Shaping a nanobody to a putative iron-only hydrogenase system regulator

A helical valine flanked by two aspartates marked this site on the target, a putative iron-only hydrogenase system regulator from Bacillota. Nearby lay hydrophobic strand residues and a charged loop. All structures and binding outcomes here were computed, and none was measured.

Target sequence: METRVAIIGIIVEDVDSVEKLNGILHNYGRYIIGRMGIPYREKGINIISLAVDAPQDIISALSGKLGRLPGVSTKAVYSKSKDKAENGGSDEKTDR

Starting nanobody, numbered sequentially: QVQLQESGGGLVQPGGSLRLSCAASGDTLSIQRVGWYRQAPGHQRELVAVKKSRKPPKYTESVKGRFTISRDNARKMVYLQMNSLKPEDTAVYYCNAAVIVLRDGTLYRKDYWGQGTQVTVSS

The predicted pose of the binder on its target:
């Protein structure tokens, strides 16, 4: 399965979306390489950058689910090259 | 790191008015949502009114048209104006503030509460 490396920028402006946002990120945790964030308290926003490595449709789904939350905006930036998924998959796929 | 202190409760006759005040201190710039909740004996704490920045306030149905939440950011105050009070409004009223805490790229919601102020509506 072909995968891509991307950064998903996330702007969070509504405290009532935090629990659902965390639930979505939990469900995609195996694709998340890392994350960092900057709180901008004066304007009441929180800025998060997610580094992900996943198939294109997974990156699109994650970004879309997050962006549909009230007060949450997202944008994905992709690496210029695509990585081929290794043949044979992972044990995770076979166990589920 | 947010402290909240309510005042303004008391005994009032049906049809009367009270104005509750909530003084906020500490990291008040991080507050994104303020609210008033109430709890009568034997009941769960319920939302009364909520105000988010740049959004109109929202109220539980039983208080619409009678109660007004307002926020004065310069004075770090939250108010609840209560008019046309009914015995059913008798409760301890709590001021609430919600913040988002961000650590290492993870968000979590933190709620802060005052100690409560008693409102009693009886003849």
């Amino acid at each position: 399965m072909e995968t891509r490396v991307a950064i998903i920028g996330i702007i969070v402006e509504d405290v009532d979306s935090v629990e659902k946002l965390n639930g979505i990120l939990h469900n995609y945790g195996r694709y998340i390489i890392g994350r960092m964030g900057i709180p901008y308290r004066e304007k009441g926003i929180n800025i998060i950058s997610l580094a992900v490595d996943a198939p294109q449709d997974i990156i699109s789904a994650l970004s879309g689910k997050l962006g549909r939350l009230p007060g949450v905006s997202t944008k994905a930036v992709y690496s210029k090259s695509k990585d081929k998924a290794e043949n044979g998959g992972s044990d995770e796929k076979t166990d589920r | 790191q947010v402290q909240l202190q309510e005042s303004g409760g008391g005994l009032v006759q049906p049809g009367g008015s009270l104005r509750l005040s909530c003084a906020a201190s500490g990291d008040t710039l991080s507050i994104q949502r303020v609210g008033w909740y109430r709890q009568a004996p034997g009941h769960q704490r319920e939302l009364v009114a909520v105000k988010k920045s740049r959004k109109p306030p929202k109220y539980t149905e039983s208080v619409k048209g009678r109660f007004t939440i307002s926020r004065d950011n310069a004075r770090k105050m939250v108010y609840l104006q209560m008019n046309s009070l009914k015995p059913e409004d008798t409760a301890v009223y709590y001021c609430n503030a919600a913040v988002i805490v961000l650590r290492d790229g993870t968000l979590y919601r933190k709620d802060y509460w005052g100690q409560g102020t008693q409102v009693t509506v009886s003849s």

At the start, the binder's R33, K52 and R109 formed salt bridges with target D16, and its CDR3 residues I100, L102 and L107 covered a patch including target V15, V18, I38 and I48. Each step modified the best design so far.

1. V99G and I100M, in CDR3, came out ahead in the prediction and were kept. M100 still packed against target V15 and V18 but exchanged N46 for V12, perhaps because its unbranched chain could reach further. Position 99 only grazed target V15 either way. Binder Q32 and R54 also gained hydrogen bonds to the target backbone.

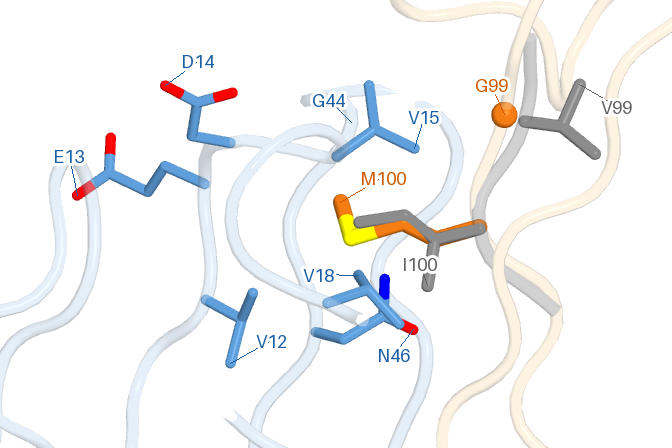
I100M and V99G near target V12, V15, V18 and N46, with old side chains gray, new ones orange and target residues blue. Dashes in these pictures mark polar contacts in a single prediction; the description keeps to bonds found in a majority of the models.

2. R54T, M100T and L107Y brought a predicted loss. In CDR2, T54 gave up a salt bridge with target E13. T100 and Y107 found hydrogen bonds to target N46 and the I38 backbone, respectively, but both left V12 and V18. Polar bonds seemed a poor substitute for that hydrophobic cover.

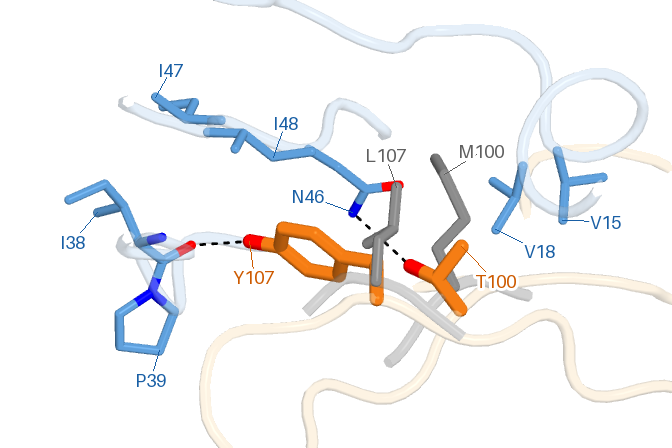
L107Y and M100T beside target V18, I38, N46 and I48.

3. With L29F, S30Y, Y108H and R109P, the design fell behind in the prediction. F29 still rested on target R41, while Y30 and H108 made no lasting contact. P109 lost the packing on target V15 and the salt bridge with D16, a plausible cost beside an acidic surface.

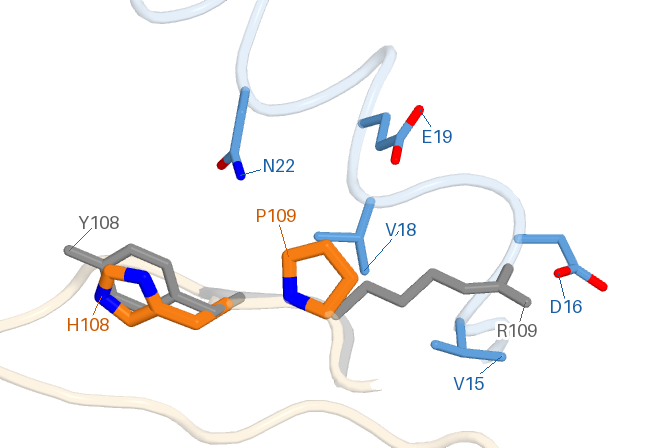
R109P and Y108H near target V15, D16 and V18.

4. Q32R, R54G and G105N gave a predicted gain and were carried forward. R32, in CDR1, took over the salt bridge with target E13 and the hydrogen bond to the K43 backbone that R54 had supplied, and packed against G44 and I45. Where glycine had hardly touched, N105 hydrogen-bonded to the backbone of target R35 and G37. Either new side chain could have contributed.

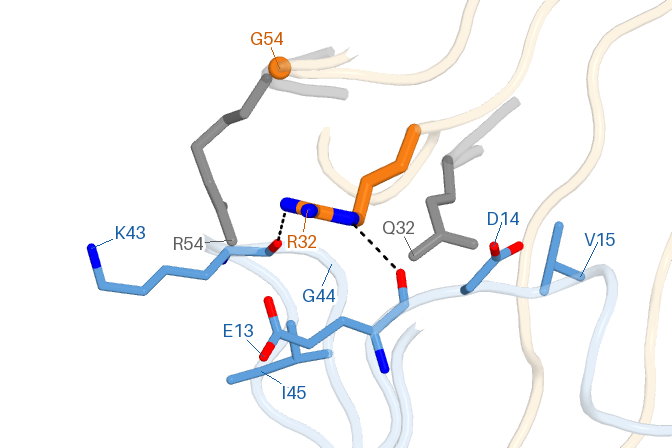
Q32R and R54G near target E13, K43, G44 and I45.

5. D27E, T106Y and Y108F came out about level in the prediction and were not adopted. E27 preserved the salt bridge with target R41, and F108 only brushed V18, as tyrosine had. Y106 added packing on target R35 without evident net benefit.

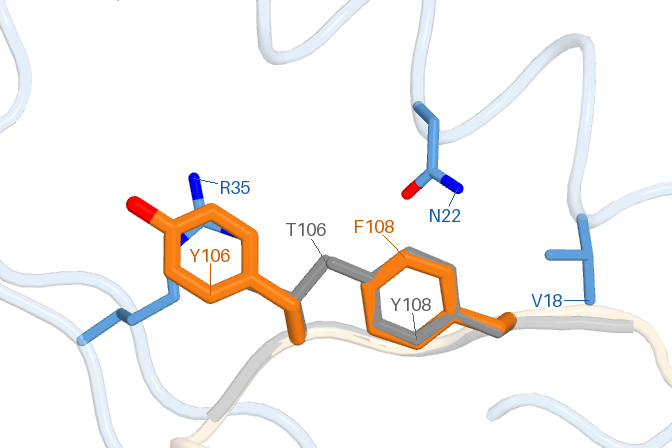
T106Y and Y108F beside target V18, N22 and R35.

6. A large predicted loss followed R32K, A98K and N105G. Although still positive, K32 lacked arginine's bonds to target E13 and K43, and G105 surrendered the bonds to the target strand. K98 pressed against target V15, while binder R109 switched its salt bridge from target D16 to E19. Charge alone apparently could not stand in for arginine at 32.

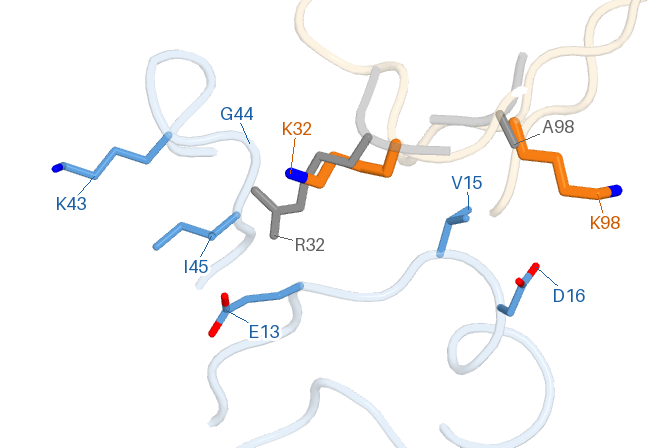
R32K and A98K near target E13, V15, D16 and K43.

7. A98S and T106S finished behind in the prediction. S98 packed on target V15, which alanine had only skimmed, and position 106 remained peripheral. Binder R32 lost its bonds to target E13, so these small swaps may have acted indirectly.

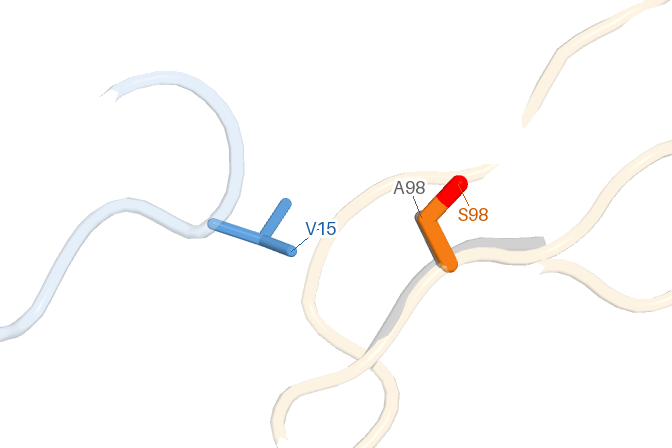
A98S beside target V15.

8. Reverting two positions with R32Q and N105G produced a predicted loss. Q32 held only a hydrogen bond to the backbone of target G44, and G105 scarcely met the strand. Since G54 remained, removing R54 was unlikely to explain the gain in step 4 by itself.

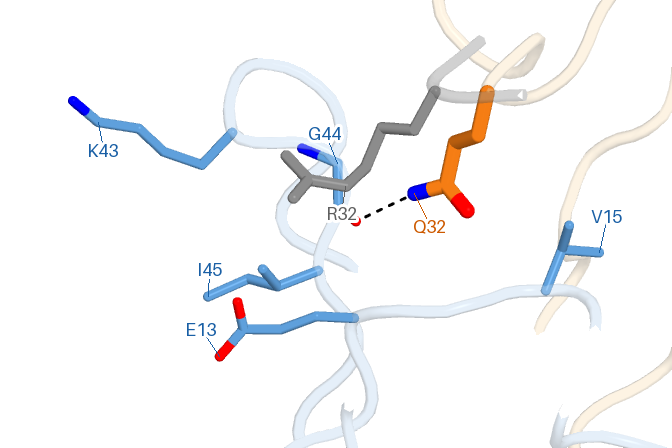
R32Q near target E13, K43, G44 and I45.

9. D27S, S30T, G99V and D104G moved the design ahead in the prediction, making it the best design so far. S27 forfeited the salt bridge with target R41, but T30 engaged that same loop, hydrogen-bonding to the backbone of R41 and E42 and packing on K43. Positions 99 and 104 made little or no contact. T30 was the likeliest contributor, though it was not tested alone.

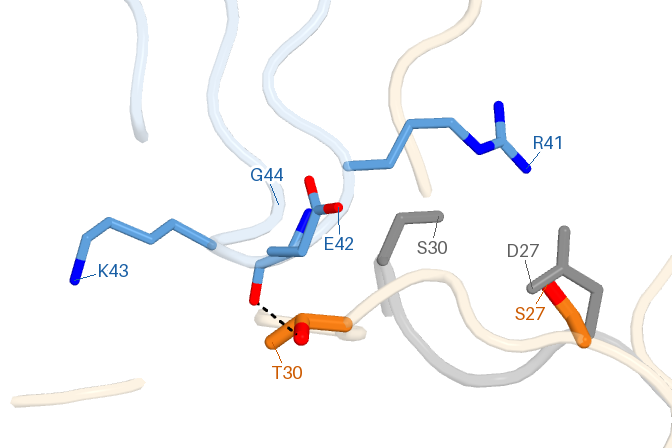
S30T and D27S beside target R41, E42, K43 and G44.

10. T30S, Y108F and R109Y fell far behind in the prediction. S30 let go of the target loop despite retaining a hydroxyl, suggesting that threonine's methyl group helped seat CDR1. Y109 packed on target V15 and V18 but could not form the salt bridge with D16. F108 stayed marginal.

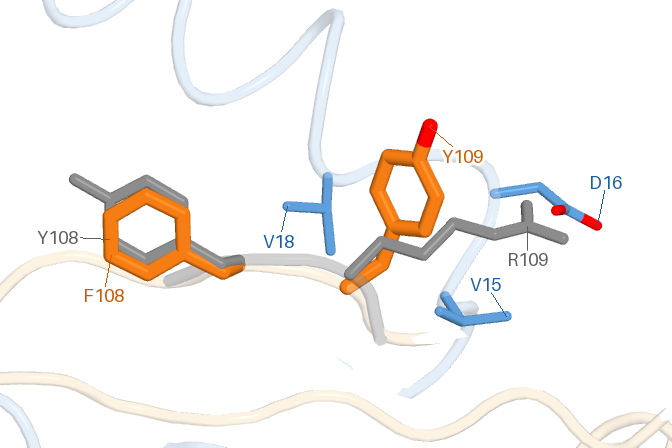
R109Y and Y108F near target V15, D16 and V18.

11. For R32T and N105Y, the result was a predicted loss. The short T32 packed only on target G44, and binder T30 lost its hydrogen bonds to the loop. Y105 lay against target R35 and M36 without asparagine's bonds to the backbone.

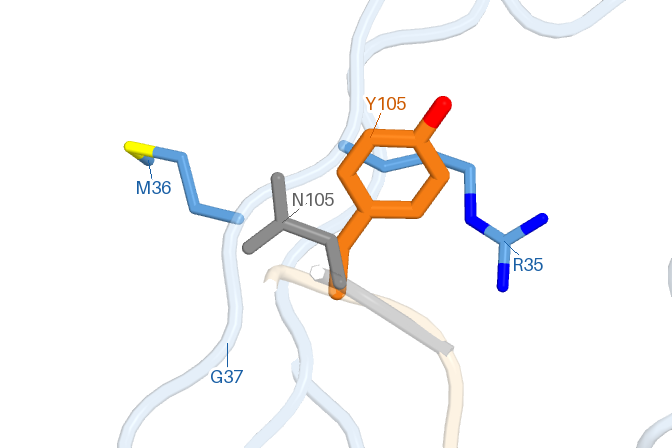
N105Y beside target R35, M36 and G37.

12. S27G, T28V, K52R and R109Y caused a large predicted loss. The model could not place this variant reliably, so its contacts were unknown. K52 had formed salt bridges with target D14 and D16, and R109 with D16. Disturbing both may have mattered more than changing positions 27 and 28, which had only grazed target R41.

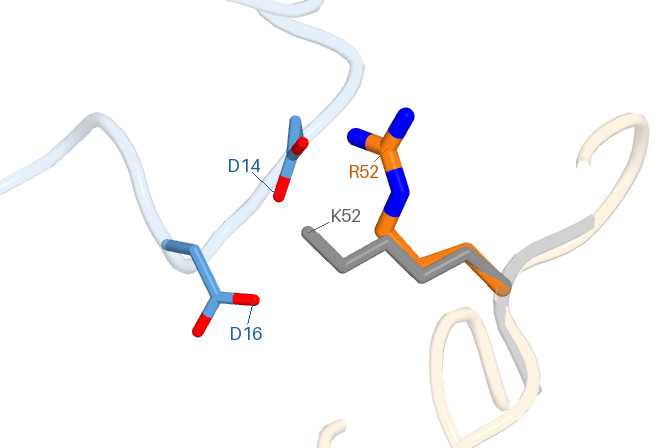
K52R beside target D14 and D16, with the variant laid onto the earlier design's pose.

13. T30N, R32Q, M100I and L107F came out well behind in the prediction. N30 and Q32 lost the bonds to target R41, E42, E13 and K43. Both I100 and F107 left target V12, the phenylalanine lying instead against G37, I38 and P39. With CDR1 and CDR3 altered together, the cost could not be apportioned.

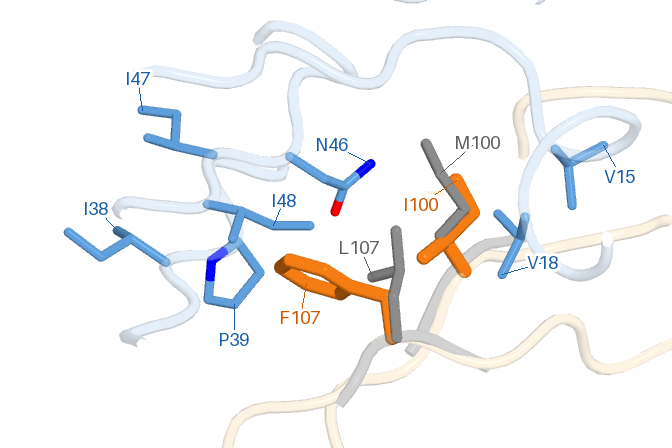
L107F and M100I near target V15, V18, I38 and P39.

14. A98H and M100F led to a large predicted loss. No trustworthy pose emerged to explain it. One possibility was that two rigid rings crowded the space around target V15, where a small alanine and a flexible methionine had fitted.

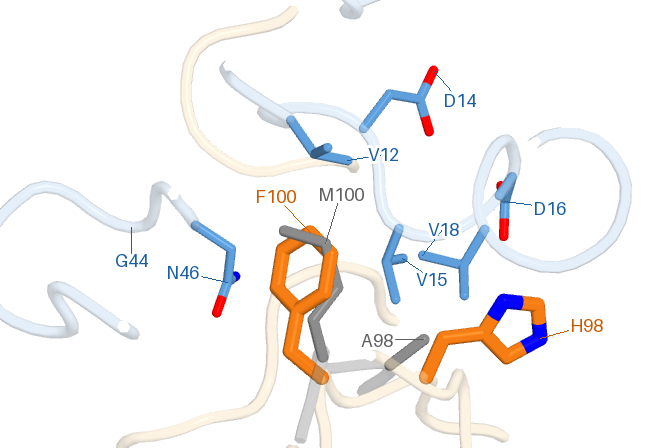
M100F and A98H near target V12, V15 and V18.

15. The pair T30S and R32Q dropped far behind in the prediction. S30 made no stable contact, and Q32 touched target V15 and G44 without engaging E13 or K43. Because only these CDR1 residues changed, this step showed their joint importance in the model.

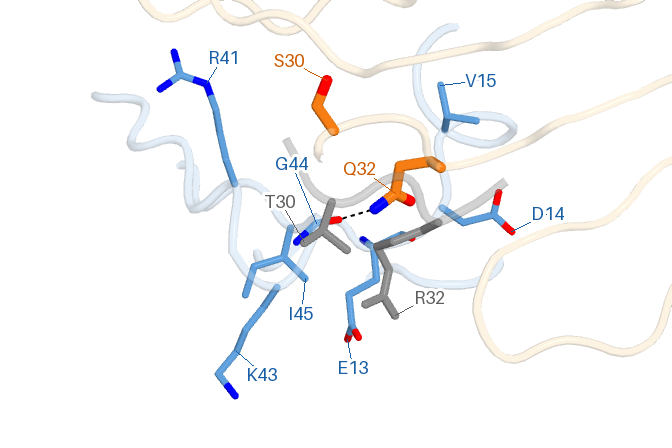
R32Q and T30S near target E13, R41, K43 and G44.

16. S27Y, R32L and M100N incurred a large predicted loss. Y27 hardly met target R41. L32 packed on target D14, V15 and G44, but its side chain could form neither salt bridges nor hydrogen bonds. N100 bonded to the target's D14 backbone while abandoning V12, V18 and I45, echoing the polar swap in step 2.

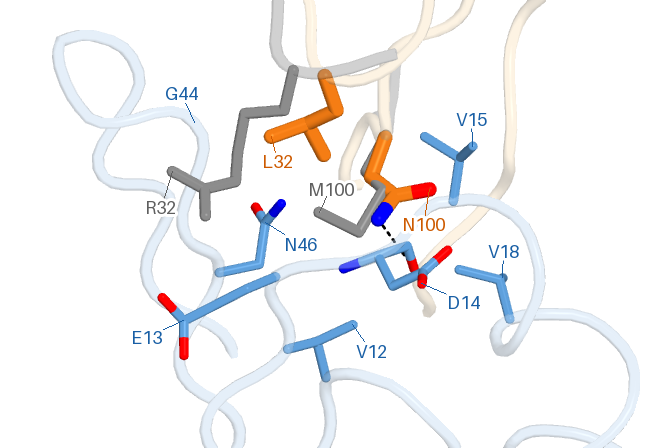
M100N and R32L near target V12, D14, V15 and V18.

17. N105Y and Y108V ended behind in the prediction. Y105 packed on target R35 and M36 and retained a hydrogen bond to R35, but lost the one to G37. V108 barely reached target V18, so the missing bond was a plausible, though unproven, cause.

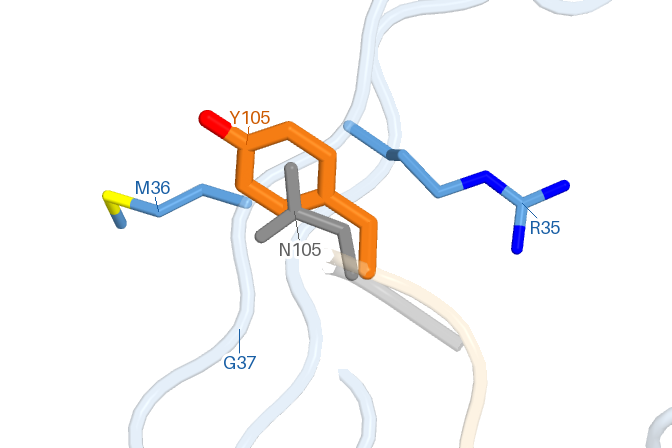
N105Y next to target R35, M36 and G37.

The best design overall came from step 9 and stood far ahead of the start in the prediction. It carried D27S, S30T, Q32R, R54G, I100M, D104G and G105N.

Final nanobody: QVQLQESGGGLVQPGGSLRLSCAASGSTLTIRRVGWYRQAPGHQRELVAVKKSGKPPKYTESVKGRFTISRDNARKMVYLQMNSLKPEDTAVYYCNAAVMVLRGNTLYRKDYWGQGTQVTVSS

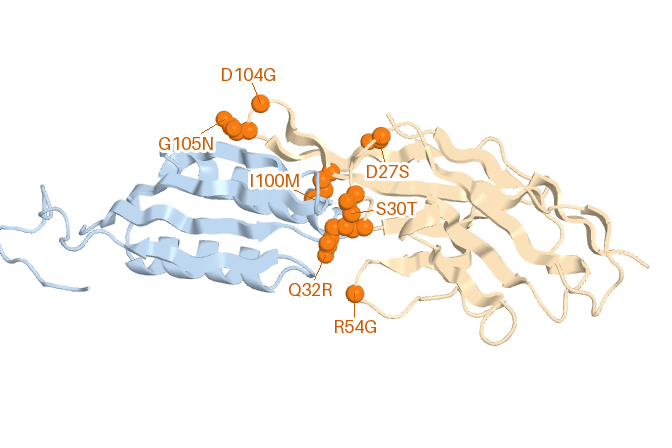
The final complex, with the target pale blue, the binder pale orange and side chains that differ from the start as orange spheres.

The predictions favored a binder with a hydrophobic center and a polar rim. In the center, flexible M100 covered target V12, V15 and V18, with L102 and L107 extending the cover toward P39 and I48. Around it, binder R33, K52 and R109 supplied positive charge for target D16, K52 also served D14, and R32 paired with E13. Binder T30, R32 and N105 hydrogen-bonded to the target backbone along the R41 to K43 loop and the R35 to G37 strand.

Although swaps were always made in groups, the predictions argued against polar or aromatic residues at binder position 100, aromatic rings at 107, removing the charge at 109, and replacing A98, T30, R32 or N105. Even near relatives, such as serine at 30 or lysine at 32, failed to reproduce the modelled bonds, whereas the starting salt bridge from binder D27 to target R41 appeared dispensable.